Student: The target is an ABM domain-containing protein.

Target sequence: MSYPHIISLIGYFTIPAENASAFRKNCEKMVALRDKEPGHLASAYSFDDNGGAVSREDYVSADAIIEHMKIGAHVFESTKALVEITGVEVHGPRDELEKLRGTLEPMQPRFFVTEYGFRR

Starting antibody Fv: VH: EVQLVQSGAEVKKPGASVKVSCKASGYTNPFSTLHWVRQAPGQGLEWIGGIKIFFGLTKYRQKFQGRVTMTADTSTSTVYMELSSLRSEDTAVYYCARKLIKPGSTSPSDRRLVWGQGTLVTVSS VL: DVQVTQSPSSLSASVGDRVTITCRSSQSLLLSKDKYRLSWYLHKPGKAPQLLIYEASNRASGVPDRFSGSGSGTDFTLTISSLQPEDFATYYCMQNFLQTATFGQGTKVEIK

Structure prediction before any mutation:
Amino acid sequence: MSYPHIISLIGYFTIPAENASAFRKNCEKMVALRDKEPGHLASAYSFDDNGGAVSREDYVSADAIIEHMKIGAHVFESTKALVEITGVEVHGPRDELEKLRGTLEPMQPRFFVTEYGFRR
Amino acid sequence: EVQLVQSGAEVKKPGASVKVSCKASGYTNPFSTLHWVRQAPGQGLEWIGGIKIFFGLTKYRQKFQGRVTMTADTSTSTVYMELSSLRSEDTAVYYCARKLIKPGSTSPSDRRLVWGQGTLVTVSS
Amino acid sequence: DVQVTQSPSSLSASVGDRVTITCRSSQSLLLSKDKYRLSWYLHKPGKAPQLLIYEASNRASGVPDRFSGSGSGTDFTLTISSLQPEDFATYYCMQNFLQTATFGQGTKVEIK
């Protein structure tokens, strides 16, 4: 089943207190790149009270994810020294996920085939 | 269960280089950092540097800057540390230590280190 | 760069004694609410370092309850409430987060 036709990328972060402000500025920079990425449908960074954060990102396709990795690389370069990434998940139609297995293999993401749901 | 297995003991002459390997077995988070630490005879533990494995991003103690190179081969789950221009004071047991990071956790807990068995490097004429 | 400094560098004690080792950081080690990126290790020659305490106060699995950690901000303490024969070793505090691991100079605990 290829419905819904949205791919979601979920990132998990732990942020030292001294880096929290810098990380938030980088989140703003990432969101600002949206005009260069028509296939990047949504992006949200959510924070708990204990230095945890989660990114939730929706894309039209596996190719849109790959394009984001290129366009956002320079912001991500400055971010990777600020945080620990603790995991990555990818959710979506099986055929789109299969396109990503090779490309994303070094991240050892968890893959979840979406079977139920809706999007307005 | 993560285990780190290091390459065997080395004997080197002054001015040479040594390359020590550290191979992980079991699950490891690719975003974790692996550190190299040494202990010279009669001395304390000395941090040499660390590598964020996925990014190949390295940071070295200033004392070792210019003499140490750390690289990762993610396909074999192996990290290498090469130390050049060896001196007698580089004689030490060299340890790798890798952060244990629970997948998908945003909790700051579980940043413990798993240690390799150590590799003796002897620098002698 | 974060520096951590231990005190004392060595001490002599008898079995049953209470031992206190301090560690001071050049900057706050606060990770999140009430959690600190400071660990305590026991090290004996010929063996890999053994984790005793993580996040300043959490005992690692299998570590006896005579070991305790406390402190906040920049000042931390390891306490051994009743020293046992196997506790004669060198103890290290360590900061470990992101790309760095910074050790104190070590405290050698010797039998009196």

Tutor: Every structure and binding outcome here comes from computation, not experiment.

Student: Numbering each chain sequentially, is the VH T28S+G104I+T106V variant a weaker or stronger partner for the target?

Tutor: Far weaker, the prediction suggests. In the starting design, VH G104 makes a backbone-to-backbone hydrogen bond with T86 on a target strand. VH T106, also in CDR-H3, rests against target Y12 and G52 and bonds to T14 through its backbone, while VH T28 only grazes target Q108. The variant has no reliable pose, so the cause is unclear. The starting design remains our baseline.

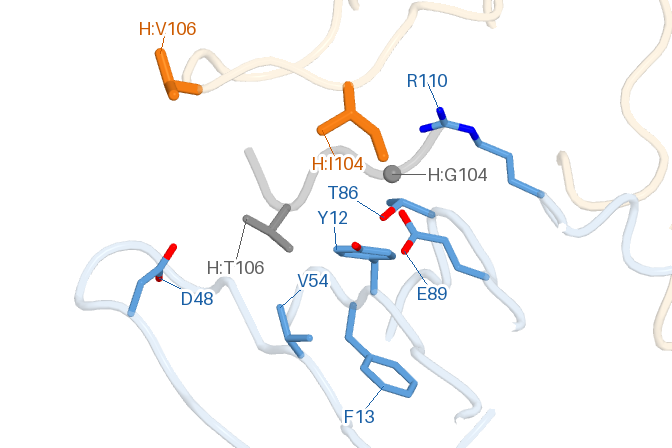
VH T106V and G104I are overlaid on the earlier pose near target Y12 and T86, with old side chains gray, new ones orange and target residues blue. In every panel, a dashed line is a polar contact in that particular model; the text follows the consensus of the predictions, so the two can differ.

Student: Up, down, or flat: binding after VL S32R+F97W+L98R?

Tutor: Predicted flat, so the baseline stays. VL R32 still touches target N50 but lacks serine's hydrogen bond. In CDR-L3, position 97 shifts from target P16 to E18, and position 98 trades target P16, L82 and V83 for a salt bridge with E18. Meanwhile, VL R37 loses its own bridge to that glutamate, so gains and losses may cancel.

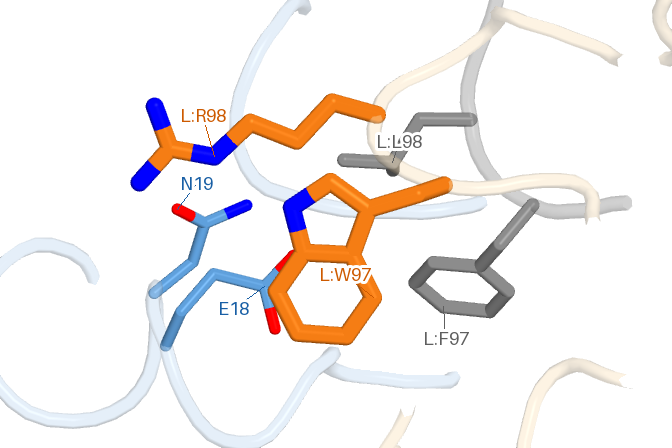
VL L98R and F97W appear beside target E18 and N19, with the old binder overlaid on the new pose.

Student: Is VH F55L + VL L31Q predicted to bind more strongly?

Tutor: No, it is predicted to bind more weakly. VH F55 in CDR-H2 lies against target F76, K80 and I85, whereas leucine reaches only K80. VL Q31 gains a backbone hydrogen bond with target A17, but VL L98 loses target P16. Reduced nonpolar contact is a plausible cause, though neither swap is tested alone.

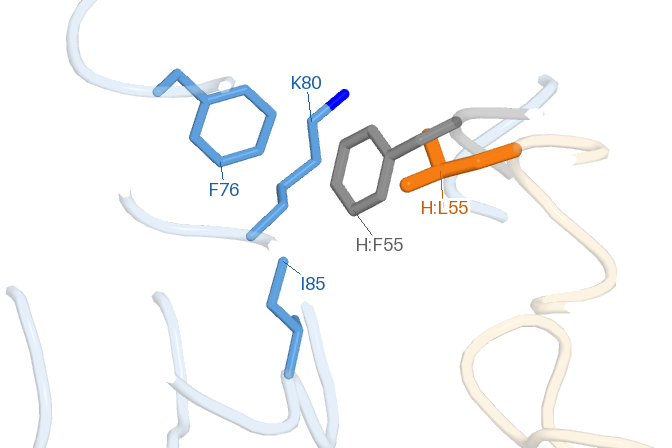
VH F55L is shown with target F76, K80 and I85.

Student: How does VH F31I+K52N+S105T affect affinity?

Tutor: Predicted affinity decreases. VH K52 hydrogen-bonds to the backbone of target K80 and V83, while the shorter asparagine finds no lasting contact. In CDR-H1, isoleucine at 31 keeps target I85 but exchanges V88 and M107 for T86 and G87. VH T105 preserves the backbone bond to target T86, which makes the other two swaps likelier causes.

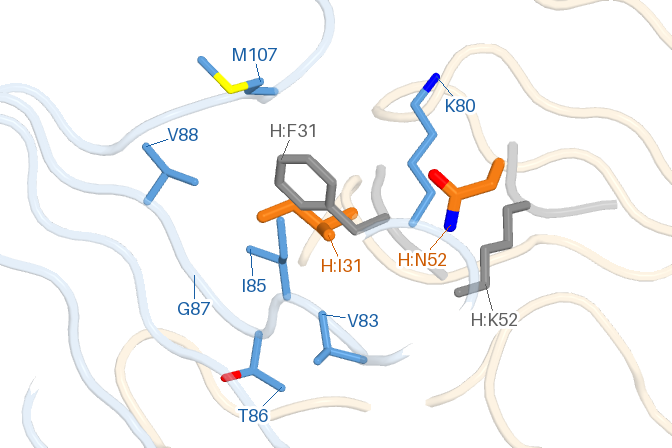
VH F31I and K52N are shown with target K80, V83, I85, V88 and M107.

Student: What happens to binding when the binder carries VH N29R+F31L+R111Y?

Tutor: It is predicted to deteriorate sharply. In the baseline, VH N29 bonds to the backbone of target T86, VH F31 sits among nonpolar side chains, and VH R111 bonds to target T14 and pairs with E84. Changing all three leaves no trustworthy pose, so I cannot separate their effects.

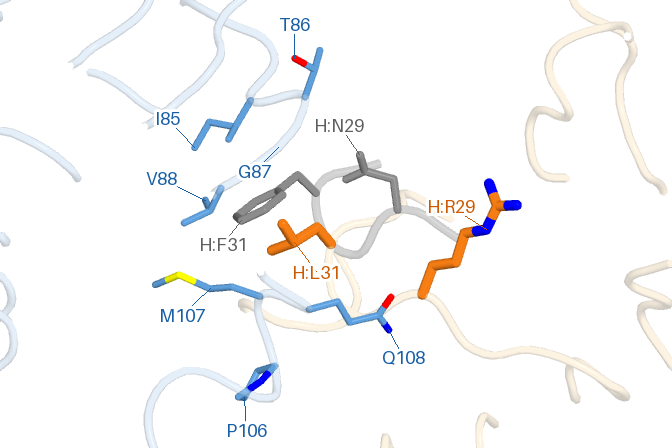
VH F31L and N29R are overlaid on the earlier pose near target I85, T86, V88 and M107.

Student: Does VH F55Y+G104S make a weaker or stronger partner?

Tutor: Much weaker, by prediction, and the variant cannot be placed with confidence. Tyrosine adds a hydroxyl where VH F55 meets target F76, K80 and I85, and burying an unpaired polar group is generally costly. Serine might also restrict the backbone where VH G104 bonds to target T86. Both explanations are inferences.

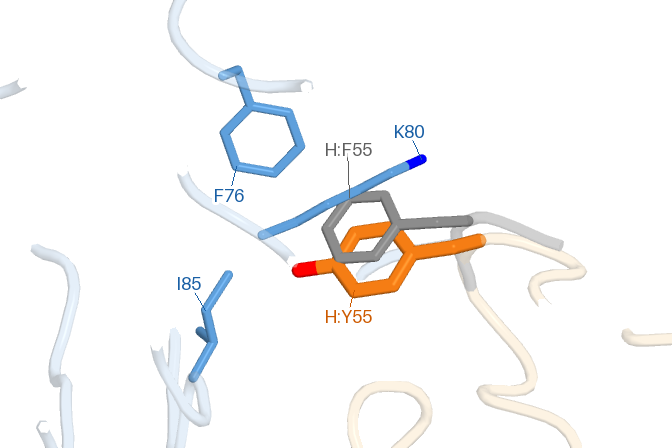
VH F55Y appears beside target F76, K80 and I85.

Student: Is VH G104F + VL S32A predicted to bind more strongly?

Tutor: Yes, modelled binding is stronger, and this becomes the baseline. VH F104 keeps the backbone bond to target T86 and lays its ring against Y12, G87, V88 and R110, so that bond does not require glycine. VL A32 loses the hydrogen bond to target N50 but stays in contact, and VL L31 gains a backbone bond with target A17. Covering more of the target's strands may help, but the credit belongs to the pair.

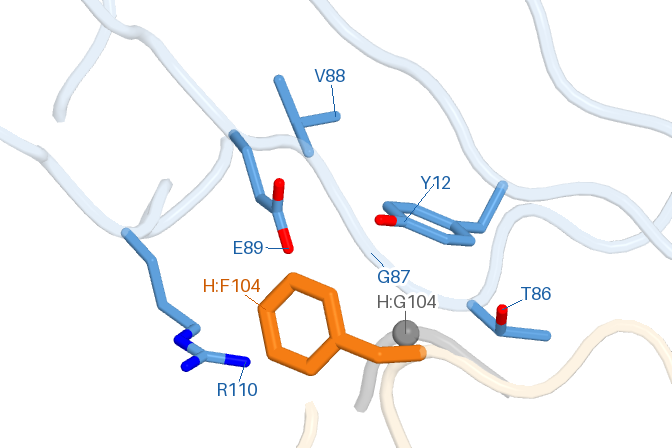
VH G104F is shown with target Y12, T86, G87, V88 and R110.

Student: Up, down, or flat after VH F31Y+F55N+F104V?

Tutor: Far down in the prediction, with no dependable pose. VH F31 and F55 both touch target I85 and its nonpolar surroundings, which probably suit more polar replacements poorly. Valine also removes the VH F104 ring from target Y12 and V88.

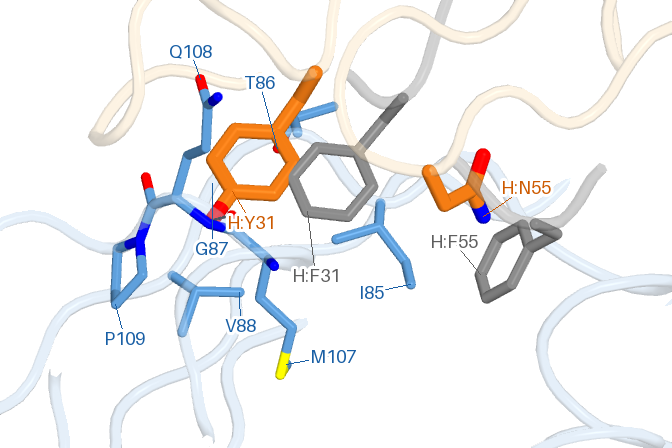
VH F31Y and F55N are shown with target I85, V88 and M107.

Student: What is the effect of VH T106M + VL A32N on affinity?

Tutor: Nothing discernible is predicted, so neither swap is kept. Methionine retains threonine's contacts with target Y12 and G52 and extends to V54, while VL N32 only brushes target N50, where alanine sits closer. An added contact need not improve a design.

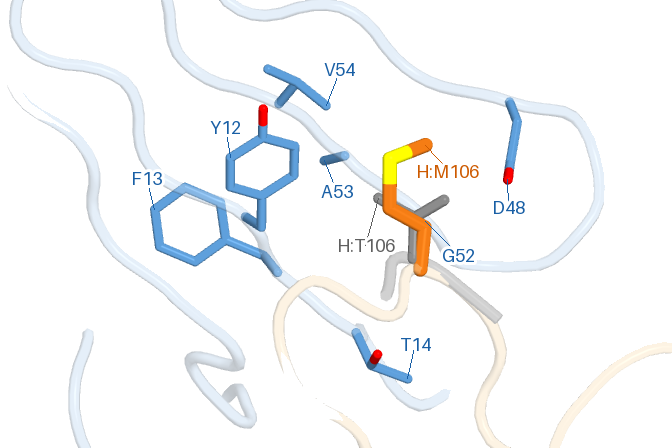
VH T106M appears beside target Y12, G52 and V54.

Student: What happens with VH P108F + VL A32S+A101G?

Tutor: Binding is expected to improve, and all three swaps enter the baseline. VH P108 in CDR-H3 touches target T14 and N50, whereas phenylalanine spans T14, I15, P16 and G51. That wider coverage of the target's loops is a plausible source of the gain, though this round does not isolate it. The restored VL S32 only skims target N50, and VL position 101 has no stable target contact either way.

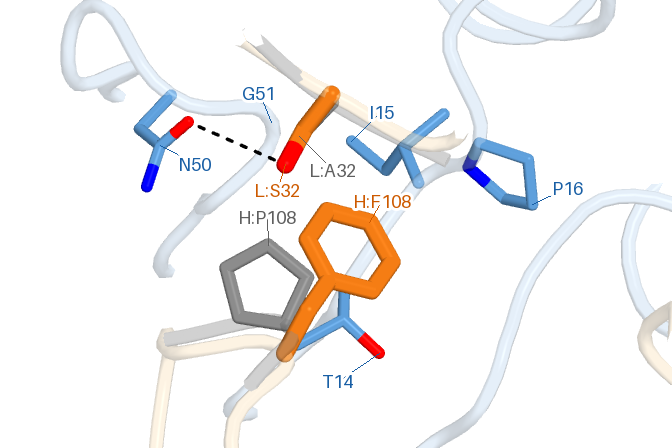
VH P108F and VL A32S are shown with target T14, I15, P16, N50 and G51.

Student: Is VH P103K+R111F + VL R37L a weaker or stronger partner?

Tutor: Far weaker, as modelled. Two salt bridges disappear, VH R111 with target E84 and VL R37 with target E18. VH F111 still touches target T14 and E84 but cannot replace arginine's polar bonds, VL L37 loses contact, and VH position 103 stays marginal. Lost charge pairing may contribute, despite a new bridge from VH K52 to target E84.

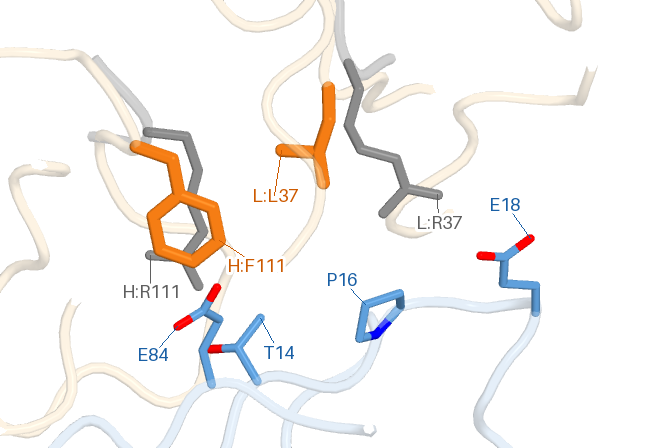
VH R111F and VL R37L are shown with target T14, E18 and E84.

Student: Up, down, or flat after VH K52W+K99Y + VL L98Y?

Tutor: Steeply down, according to the prediction. Bulky aromatics replace VH K52, which bonds to the target backbone, VH K99, which pairs with target E84, and VL L98, which touches target P16 and E84. Crowding or lost polar bonds could be responsible, but there is no credible pose to check.

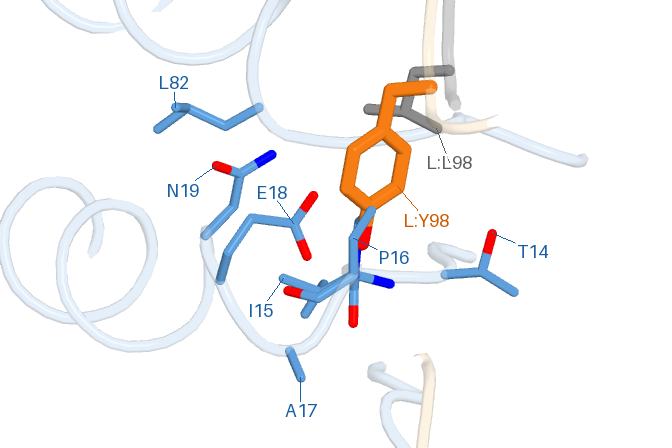
VL L98Y is overlaid on the earlier pose near target P16, E18 and L82.

Student: Is VH F104G+D110N+R111G predicted to bind more strongly?

Tutor: No, predicted binding is comparable, and the baseline stands. VH G104 keeps the backbone bond to target T86 but gives up the ring's contacts. VH G111 loses target T14 and E84, and VH position 110 has no steady contact before or after. The contacts do not explain why this costs so little. Neither VH F104 nor R111 seems indispensable here, so arginine's absence alone is unlikely to explain the earlier rounds with aromatics at 111.

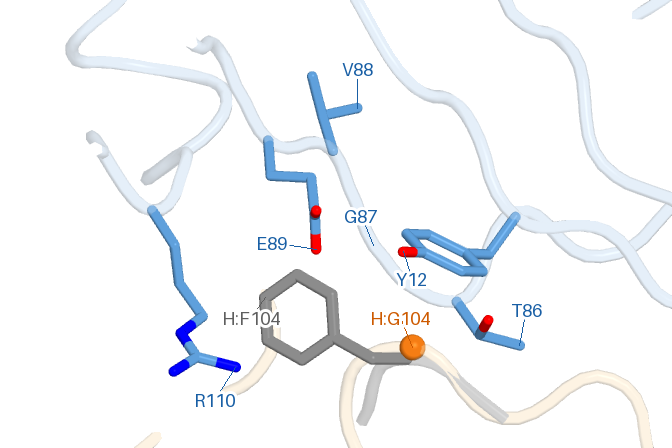
VH F104G appears beside target Y12, T86, V88 and R110.

Student: How does VH P30A+I101R affect affinity?

Tutor: Computed affinity decreases greatly. VH P30 rests on target M107 and Q108, and VH I101 on target T86. Alanine may loosen CDR-H1, and arginine puts a long, charged side chain in place of a compact nonpolar one. Without a reliable pose, these remain guesses.

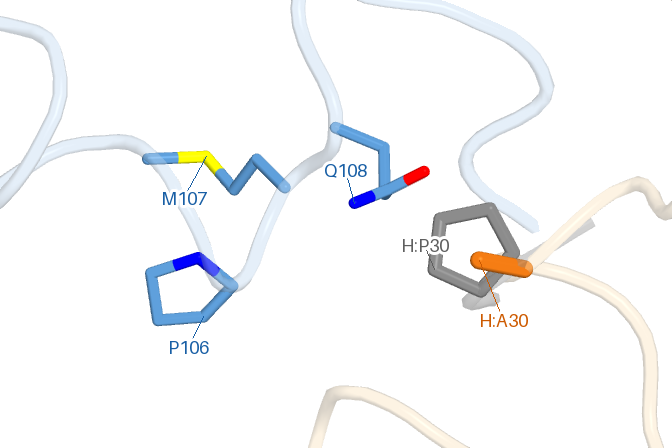
VH P30A is shown with target P106, M107 and Q108.

Student: What happens when the binder carries VL S32A+N96T+F97L?

Tutor: Binding is predicted to improve, giving a new baseline. VL F97 by now only grazes target E18, while the smaller leucine settles against both P16 and E18. VL A32 regains closer contact with target N50, VL position 96 has no steady contact either way, and VL L98 loses target E84. A better fit along CDR-L1 and CDR-L3 may explain the gain.

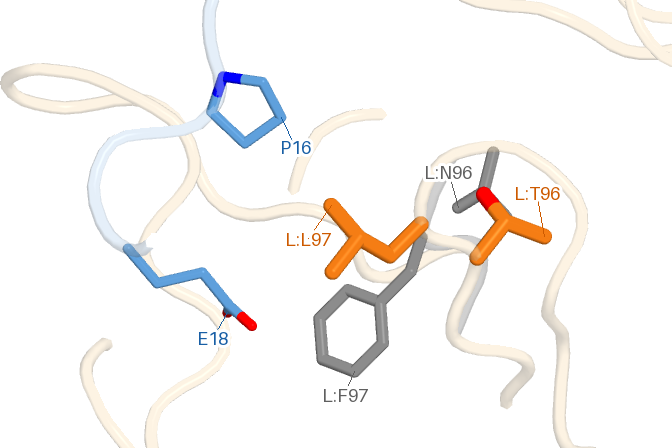
VL F97L and N96T are shown with target P16 and E18.

Student: Which design is best overall?

Tutor: This latest baseline, which carries VH G104F+P108F and VL S32A+N96T+F97L+A101G. It is predicted to bind far better than the start, and its interface is modelled with confidence.

Final sequence: VH: EVQLVQSGAEVKKPGASVKVSCKASGYTNPFSTLHWVRQAPGQGLEWIGGIKIFFGLTKYRQKFQGRVTMTADTSTSTVYMELSSLRSEDTAVYYCARKLIKPFSTSFSDRRLVWGQGTLVTVSS VL: DVQVTQSPSSLSASVGDRVTITCRSSQSLLLAKDKYRLSWYLHKPGKAPQLLIYEASNRASGVPDRFSGSGSGTDFTLTISSLQPEDFATYYCMQTLLQTGTFGQGTKVEIK

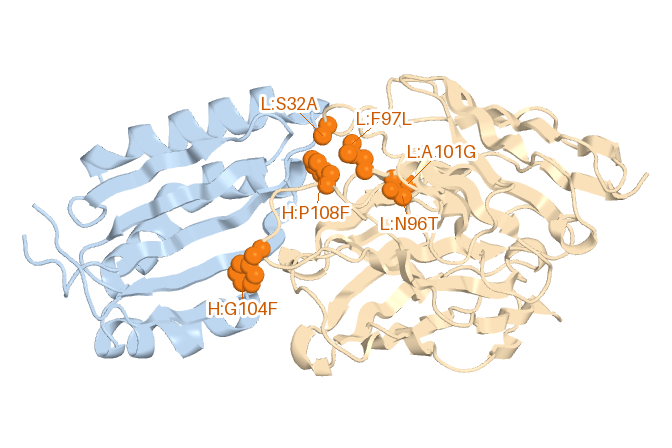
The whole final complex shows the target in pale blue, the binder in pale orange and side chains that differ from the start as orange spheres.

Student: What does this target want from a binder?

Tutor: The predictions favor hydrogen bonds to the target strand at T86, made by VH N29 and the backbone of VH 104 and 105, with nonpolar contacts around them. That means phenylalanines at VH 31 and 55 against target I85, proline at VH 30 against target M107, and isoleucine at VH 101 against target T86. They also favor keeping VH K52 for the target backbone at K80 and V83, VH K99 for target E84, and VL R37 for target E18.

The predicted gains come with phenylalanines at VH 104 and 108, leucine at VL 97 near target P16, and a small side chain at VL 32. Glycines at VH 104 and 111 are nevertheless tolerated in one combination.

The predictions disfavor combinations that shrink VH 31 or 55 or make them more polar, put isoleucine, valine or serine at VH 104, or replace the interface lysines and arginines with aromatics. Since every round changes several residues, each single-position preference remains an inference.